Review of a nanobody design against an Achromobacter HEAT repeat protein

The starting design is a 116-residue nanobody set against a largely helical face of a HEAT repeat-containing protein from Achromobacter sp. MFA1 R4. All structures and outcomes here come from a structural model and, though likely, have not been checked by experiment.

Target sequence, possibly a single domain: MANLYTKSEIERLLGSTDRSVVADALLNLCFNSDDPEWILDKCIQAIKDGGDDEIKGLAITCIGHVARMHKRIDRNRVMPILDRELDNPVLSGRAQDALDDIDQFVE

Starting nanobody: EVQLQASGGGLVQAGGSLRLSCAASRSSVELLVLGWYRQAPGKQRELVASIFIFGITAYPDSVKGRFAISRDNAENTVYLQMNSLKPEDTAVYYCNTFASPSNEFWGQGTQVTVSS

Backbone model:
Amino acid sequence: MANLYTKSEIERLLGSTDRSVVADALLNLCFNSDDPEWILDKCIQAIKDGGDDEIKGLAITCIGHVARMHKRIDRNRVMPILDRELDNPVLSGRAQDALDDIDQFVE
Amino acid sequence: EVQLQASGGGLVQAGGSLRLSCAASRSSVELLVLGWYRQAPGKQRELVASIFIFGITAYPDSVKGRFAISRDNAENTVYLQMNSLKPEDTAVYYCNTFASPSNEFWGQGTQVTVSS
């Protein structure tokens, strides 16, 4: 498939102090990478590192996308993270949507 | 639900240009990723351009430098400027938008034919 951005380029962008750069890099890796485990690694890292609910929300949305598109996800890694975000009133809706996607689409 | 209408396809000579547009219907849903894909007969659909929520773009090497994606948020429209067209660019072109896993939408295709 097409060579859009390398993993190294994306990881450099994810380390930016510019929130807009980080957001677009998350969406880029989620949509354009064919490596679902790497996508999941970066989404989990963004949620764990987050002091920014907007970035965490995009990462949660991307986890749901992985579940829908790749049909496989490591539940042991994502379930504790999503369950914790159910307690965050800003993110609880996105967390529940991602949990529903995992239940519905992951084999 | 977002409905997508793609237009601007047609027949063009090699070396020519076309501008595709894709208008999204009114929606309160924030579109996070917009893209153009193409599918030639007998081939799999392939991405040709993406634009993300803050304006970063991505292109495969086959079109980089020749195609440009842009968006007009006020008009909910995404564009694909295609320059230096080659016969191998002949395909049906589709636009796509993504707001969330349950809110991904595809337009009907528009045929682009590049004569040699």

Residues are numbered sequentially along each chain, not by an antibody scheme. The binder's CDR2 lies over the target helix that runs through Ser20, Asp24 and Asn28, with its backbone hydrogen-bonded to Asp24. CDR1 covers target Leu27, Phe31 and Leu58, and CDR3 meets Phe31 and His65. Binder Leu47, Ala58 and Pro60 rest on the loop carrying target Leu4 and Tyr5. Each variant is made from and compared with the incumbent, the best design so far.

1. A58I enlarges the CDR2 alanine that sits against target Leu4 and Tyr5. The edit is predicted to impair binding and is dropped. The model cannot place the variant reliably; a branched side chain may crowd this loop.

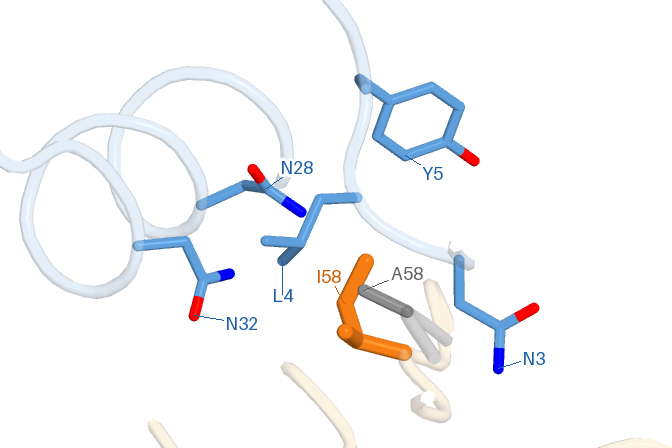
A58I near target Leu4 and Tyr5, with the old side chain gray, the new one orange and target residues blue. In every panel, a dashed line is a polar contact in that particular model; the text follows the consensus of the predictions, so the two can differ.

2. L32N puts an amide in place of the CDR1 leucine touching target Leu27 and Leu58. The modelled interaction gets much weaker. No dependable pose emerges, but a polar group is probably a poor partner for two leucines.

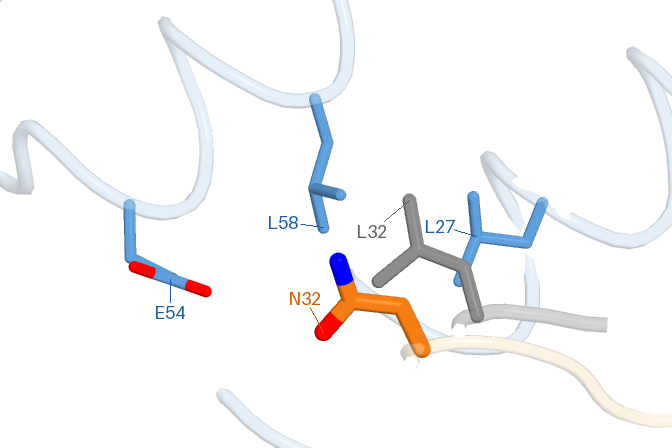
L32N with target Leu27, Glu54 and Leu58.

3. G55S adds a side chain to the CDR2 glycine whose backbone bonds to target Asp24. It comes out far behind in the prediction, with its placement uncertain. Glycine may allow a backbone turn, or a close approach, that serine hinders.

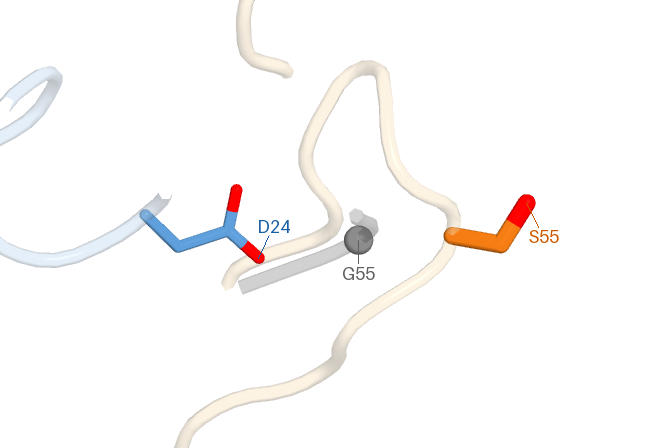
G55S beside target Asp24.

4. F52E swaps an acid for the CDR2 ring lying across target Asp24, Leu27 and Asn28. This is predicted to be very harmful. The pose is unresolved, though losing a broad nonpolar surface and bringing negative charge near Asp24 could both contribute.

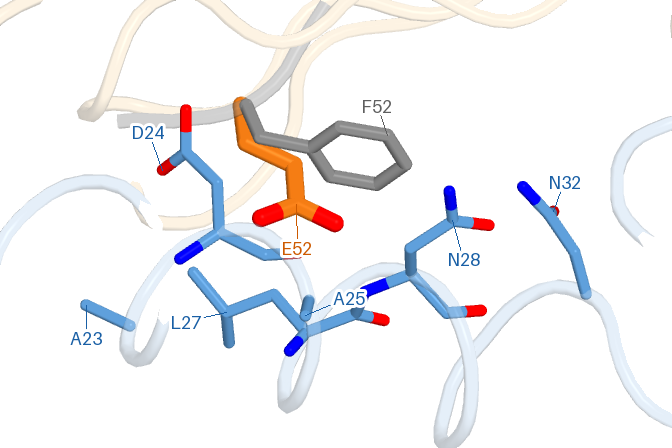
F52E laid onto the earlier design's pose, with target Asp24, Leu27 and Asn28.

5. F98I replaces the CDR3 phenylalanine that meets target Phe31 and His65. The edit is predicted to diminish binding sharply, and the model settles on no clear arrangement. Hydrophobicity alone seems insufficient beside these two target rings.

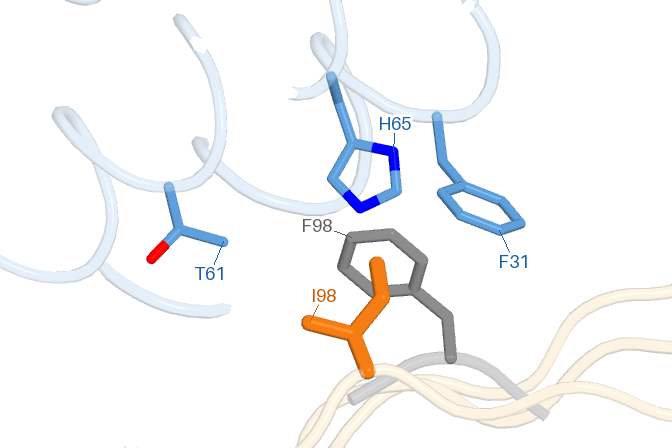
F98I with target Phe31, Thr61 and His65.

6. I53L moves the branch point of a CDR2 residue that touches target Leu27 and bonds to Asp24 through its backbone. It is predicted to boost binding and becomes the incumbent. Leucine keeps the bond but gives up Leu27, while binder Pro101 gains contact with target Asp101. The local contacts do not explain the gain, which may reflect a small shift in seating.

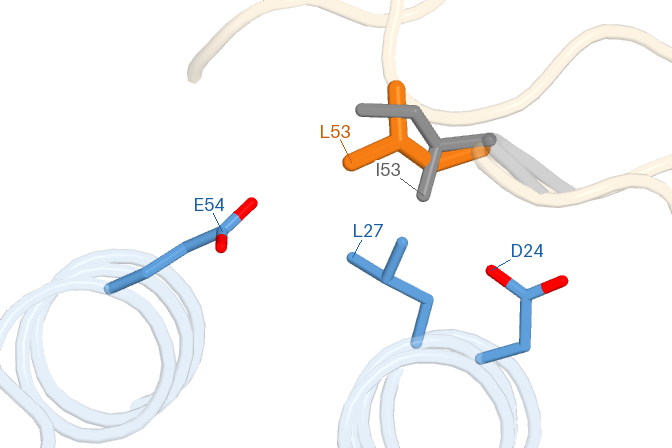
I53L with target Asp24, Leu27 and Glu54.

7. F98T puts a small polar residue where the binder's ring now touches target Phe31, Thr61 and His65. The variant falls far behind in the prediction. Its pose is unreliable, but threonine is presumably too short to span those residues.

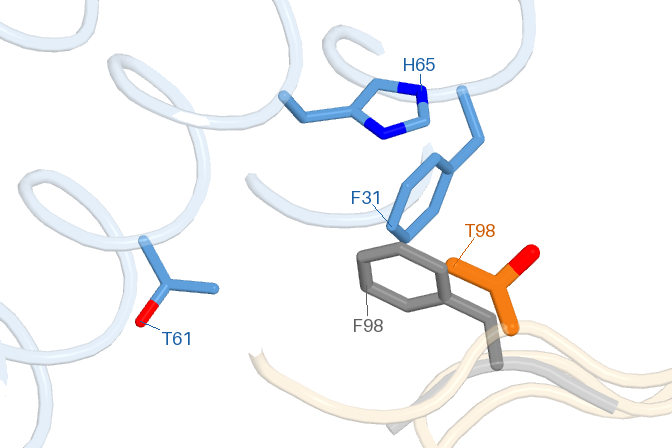
F98T with target Phe31, Thr61 and His65.

8. F98V substitutes a small nonpolar residue for the same ring over target Phe31, Thr61 and His65. The modelled interaction gets weaker. Valine reaches only Phe31, and binder Leu32, Val33 and Pro101 lose touch with target Leu58, Leu27 and Gly64 respectively. The ring probably helps seat both loops, though why valine costs less than isoleucine is unclear.

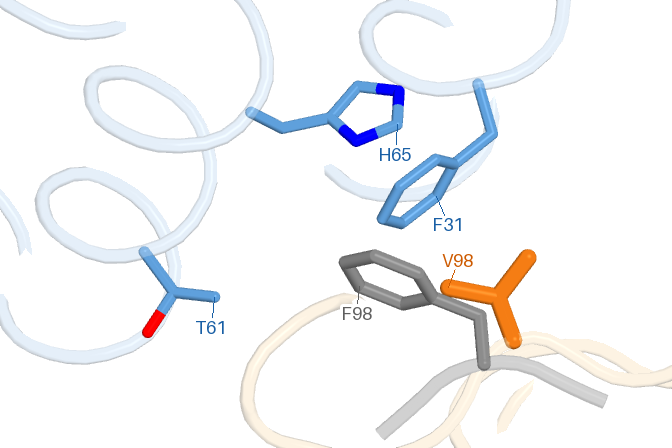
F98V with target Phe31, Thr61 and His65.

9. V33F enlarges the CDR1 valine tucked against target Leu27 and Phe31. It is predicted to impair binding severely. The model offers no trustworthy pose; a ring may simply not fit a space suited to valine.

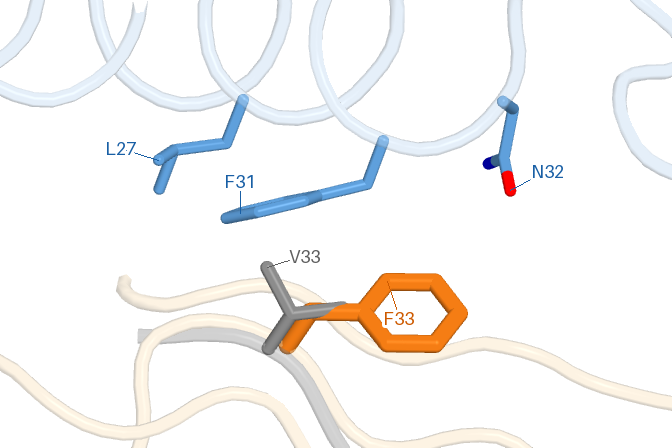
V33F with target Leu27, Phe31 and Asn32.

10. A99R places a long, charged side chain on a CDR3 alanine that only grazes target Thr61. The edit is predicted to be strongly harmful. With the placement in doubt, contacts give no explanation, although arginine might disturb the loop beside binder Phe98.

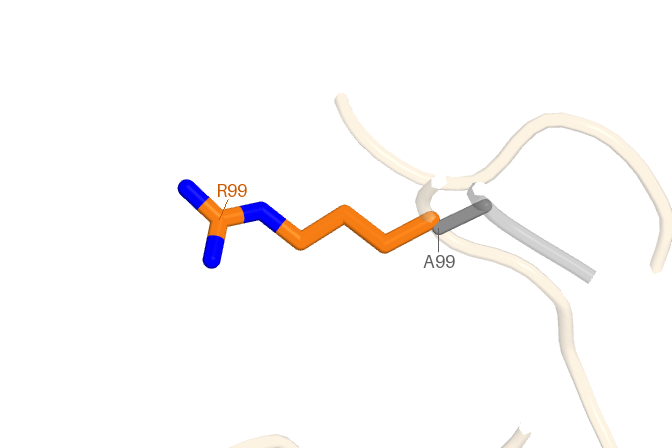
A99R, with no target residue close enough to be drawn.

11. F54Y adds a hydroxyl to the CDR2 ring resting on target Ser20, Ala23 and Asp24, whose backbone also bonds to Asp24. The modelled interaction gets stronger, and the edit is carried forward. Tyrosine retains those contacts and also touches and hydrogen-bonds to target Glu54, the likely source of the gain. In CDR3, Pro101 loses its contacts as Ser102 forms bonds to target Arg68 and Asp101.

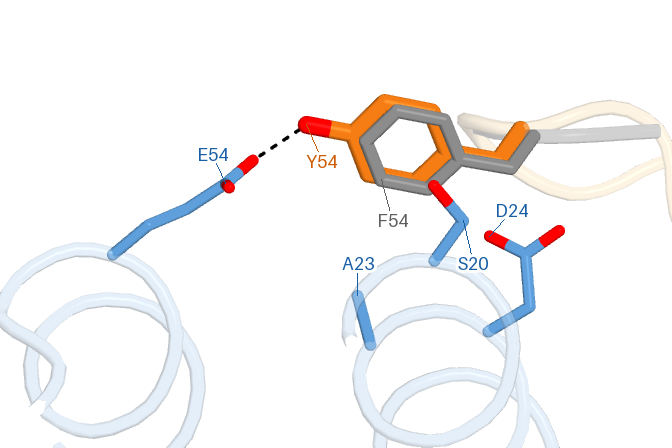
F54Y with target Ser20, Ala23, Asp24 and Glu54.

12. V33P puts proline in place of the binder valine against target Leu27 and Phe31. This is predicted to diminish binding greatly, and no credible pose is found. Proline is close to valine in size, but its constrained backbone and missing amide hydrogen may distort the end of CDR1.

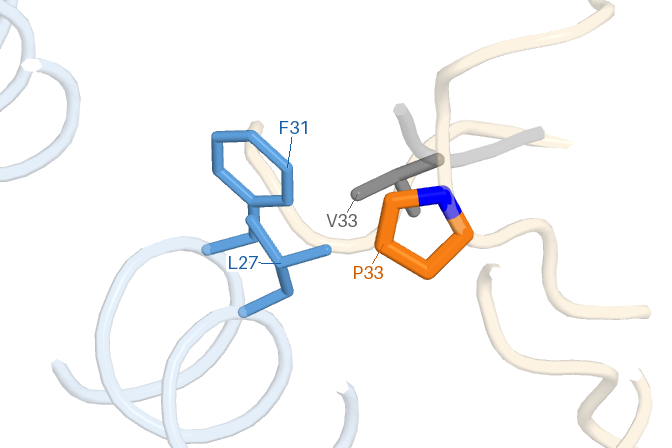
V33P with target Leu27 and Phe31.

13. I56S shrinks a CDR2 isoleucine that lies against target Asp24 and bonds to it through the backbone. The edit is predicted to improve binding and joins the incumbent. Serine keeps both contacts and adds a side-chain hydrogen bond to Asp24, so a polar neighbor probably suits the carboxylate better than a hydrocarbon. CDR3 shifts again: Ser102 loses its bonds, while Pro101 touches target Gly64 and bonds to Arg68.

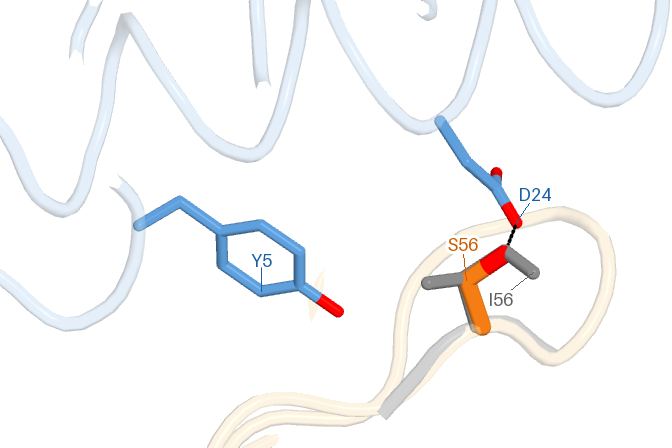
I56S with target Tyr5 and Asp24.

14. F52M trades the binder ring over target Asp24, Leu27 and Asn28 for a flexible nonpolar chain. It comes out behind in the prediction. Methionine reaches the same three residues, but binder Ala58 and Pro60 come away from target Leu4. Nonpolar character seems to do part of the job, with the rigid ring perhaps also steadying the wider interface.

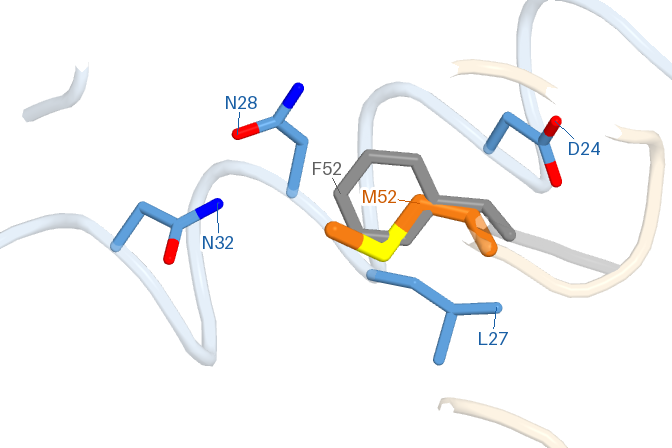
F52M with target Asp24, Leu27 and Asn28.

15. L53I restores the original residue where the binder's leucine makes only a backbone bond to target Asp24. The change is predicted to be harmless but no help, so leucine stays. Isoleucine keeps the bond and regains Leu27. Leucine's earlier advantage apparently depends on the surrounding sequence.

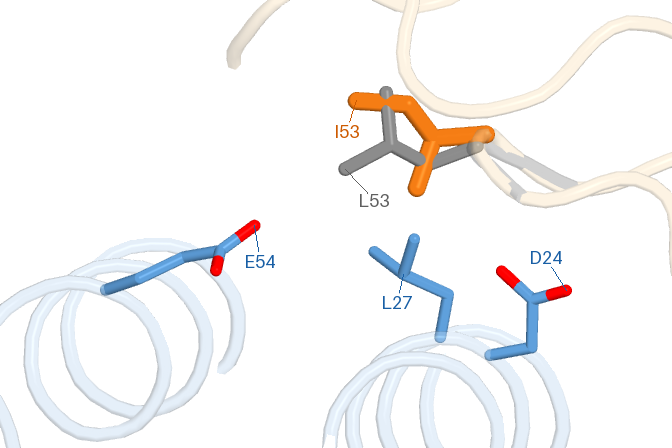
L53I with target Asp24, Leu27 and Glu54.

16. S100E puts an acid on a CDR3 serine that just brushes target Thr61. Predicted binding is essentially unchanged, and the edit is not kept. Glutamate forms a salt bridge with target Arg94, but binder Pro101 loses Gly64 and Arg68, and Ala58 loses Leu4. These losses may cancel the benefit of the charge pair.

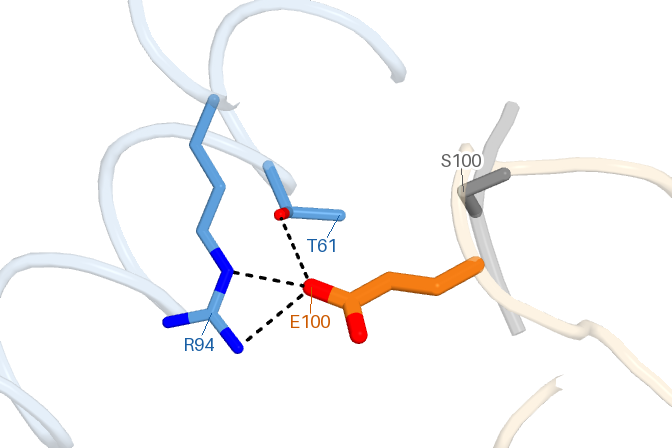
S100E with target Thr61 and Arg94.

17. L32G removes the CDR1 side chain covering target Leu27 and Leu58. The modelled interaction gets far weaker. Glycine hardly reaches Leu27 and misses Leu58, while binder Pro101 leaves target Gly64. The likely cost is an unfilled hydrophobic patch, perhaps with a looser loop.

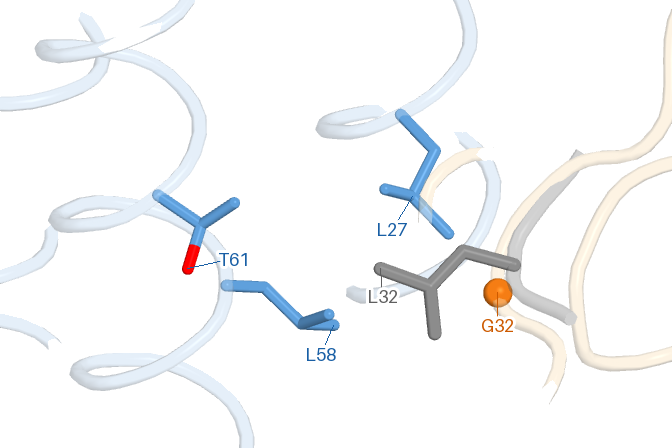
L32G with target Leu27, Leu58 and Thr61.

18. S56Q lengthens the CDR2 serine that touches target Asp24 and bonds to it by both backbone and side chain. The variant comes out level in the prediction, and serine is retained. Glutamine keeps the backbone bond, moves its side-chain bond to target Asn28 and touches Tyr5, while binder Ala58 loses Leu4. One polar contact appears to stand in for another.

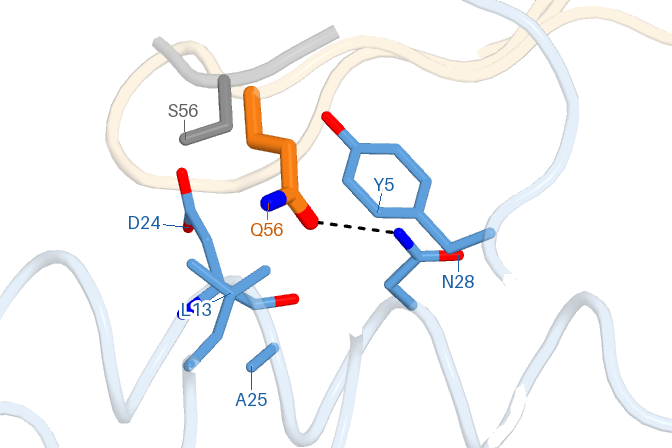
S56Q with target Tyr5, Asp24 and Asn28.

19. L32S puts a small hydroxyl side chain in place of the binder leucine on target Leu27 and Leu58. It is predicted to be very harmful. Serine still touches Leu27 but not Leu58. Together with asparagine and glycine, it suggests that this position needs nonpolar bulk reaching both leucines.

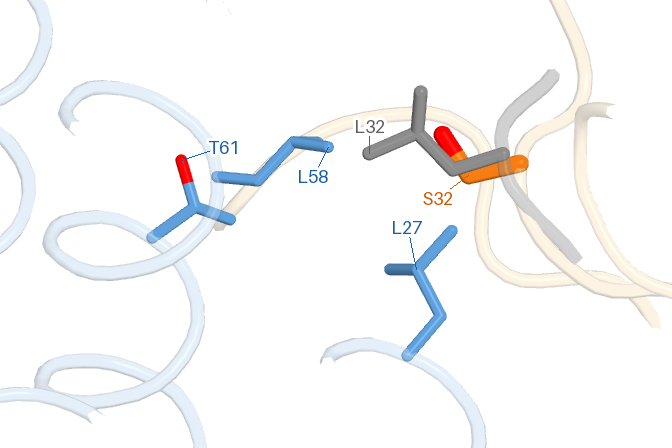
L32S with target Leu27, Leu58 and Thr61.

The best design overall is I53L/F54Y/I56S, which comes out far ahead of the start in the prediction and has a confidently modelled interface.

Final nanobody: EVQLQASGGGLVQAGGSLRLSCAASRSSVELLVLGWYRQAPGKQRELVASIFLYGSTAYPDSVKGRFAISRDNAENTVYLQMNSLKPEDTAVYYCNTFASPSNEFWGQGTQVTVSS

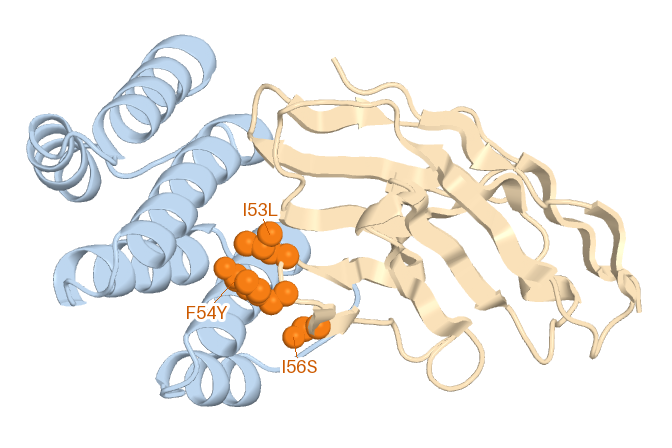
The final complex, with the target pale blue, the binder pale orange and side chains that differ from the start as orange spheres.

The predictions favor a binder that covers the target's Leu27, Phe31, Leu58 and His65 with well-fitted nonpolar side chains. That means leucine at binder position 32, a compact valine at 33, and aromatic rings at 52 and 98. Every replacement tried at these positions is predicted to impair binding, including the hydrophobic ones, so shape appears to matter as well as chemistry.

Around target Asp24 and Glu54, the predictions favor hydrogen bonds. The backbone of binder residues 53 to 56 holds Asp24, with glycine preferred at 55. Tyrosine at 54 reaches Glu54, and position 56 suits a neutral polar residue, either serine or glutamine. Leucine and isoleucine serve about equally at 53 once those are in place. At the edges, binder Leu47, Thr57, Ala58 and Pro60 meet the target's Leu4 and Tyr5 loop, and Pro101 lies by target Gly64, His65, Arg68 and Asp101, although the CDR3 tip contacts vary between models.

The predictions argue against small or polar residues at binder position 32, a bulky ring or proline at 33, an acid at 52, and added bulk at 55, 58 or 99. A new salt bridge, like the one from position 100 to target Arg94, brings no predicted gain when contacts elsewhere are lost with it.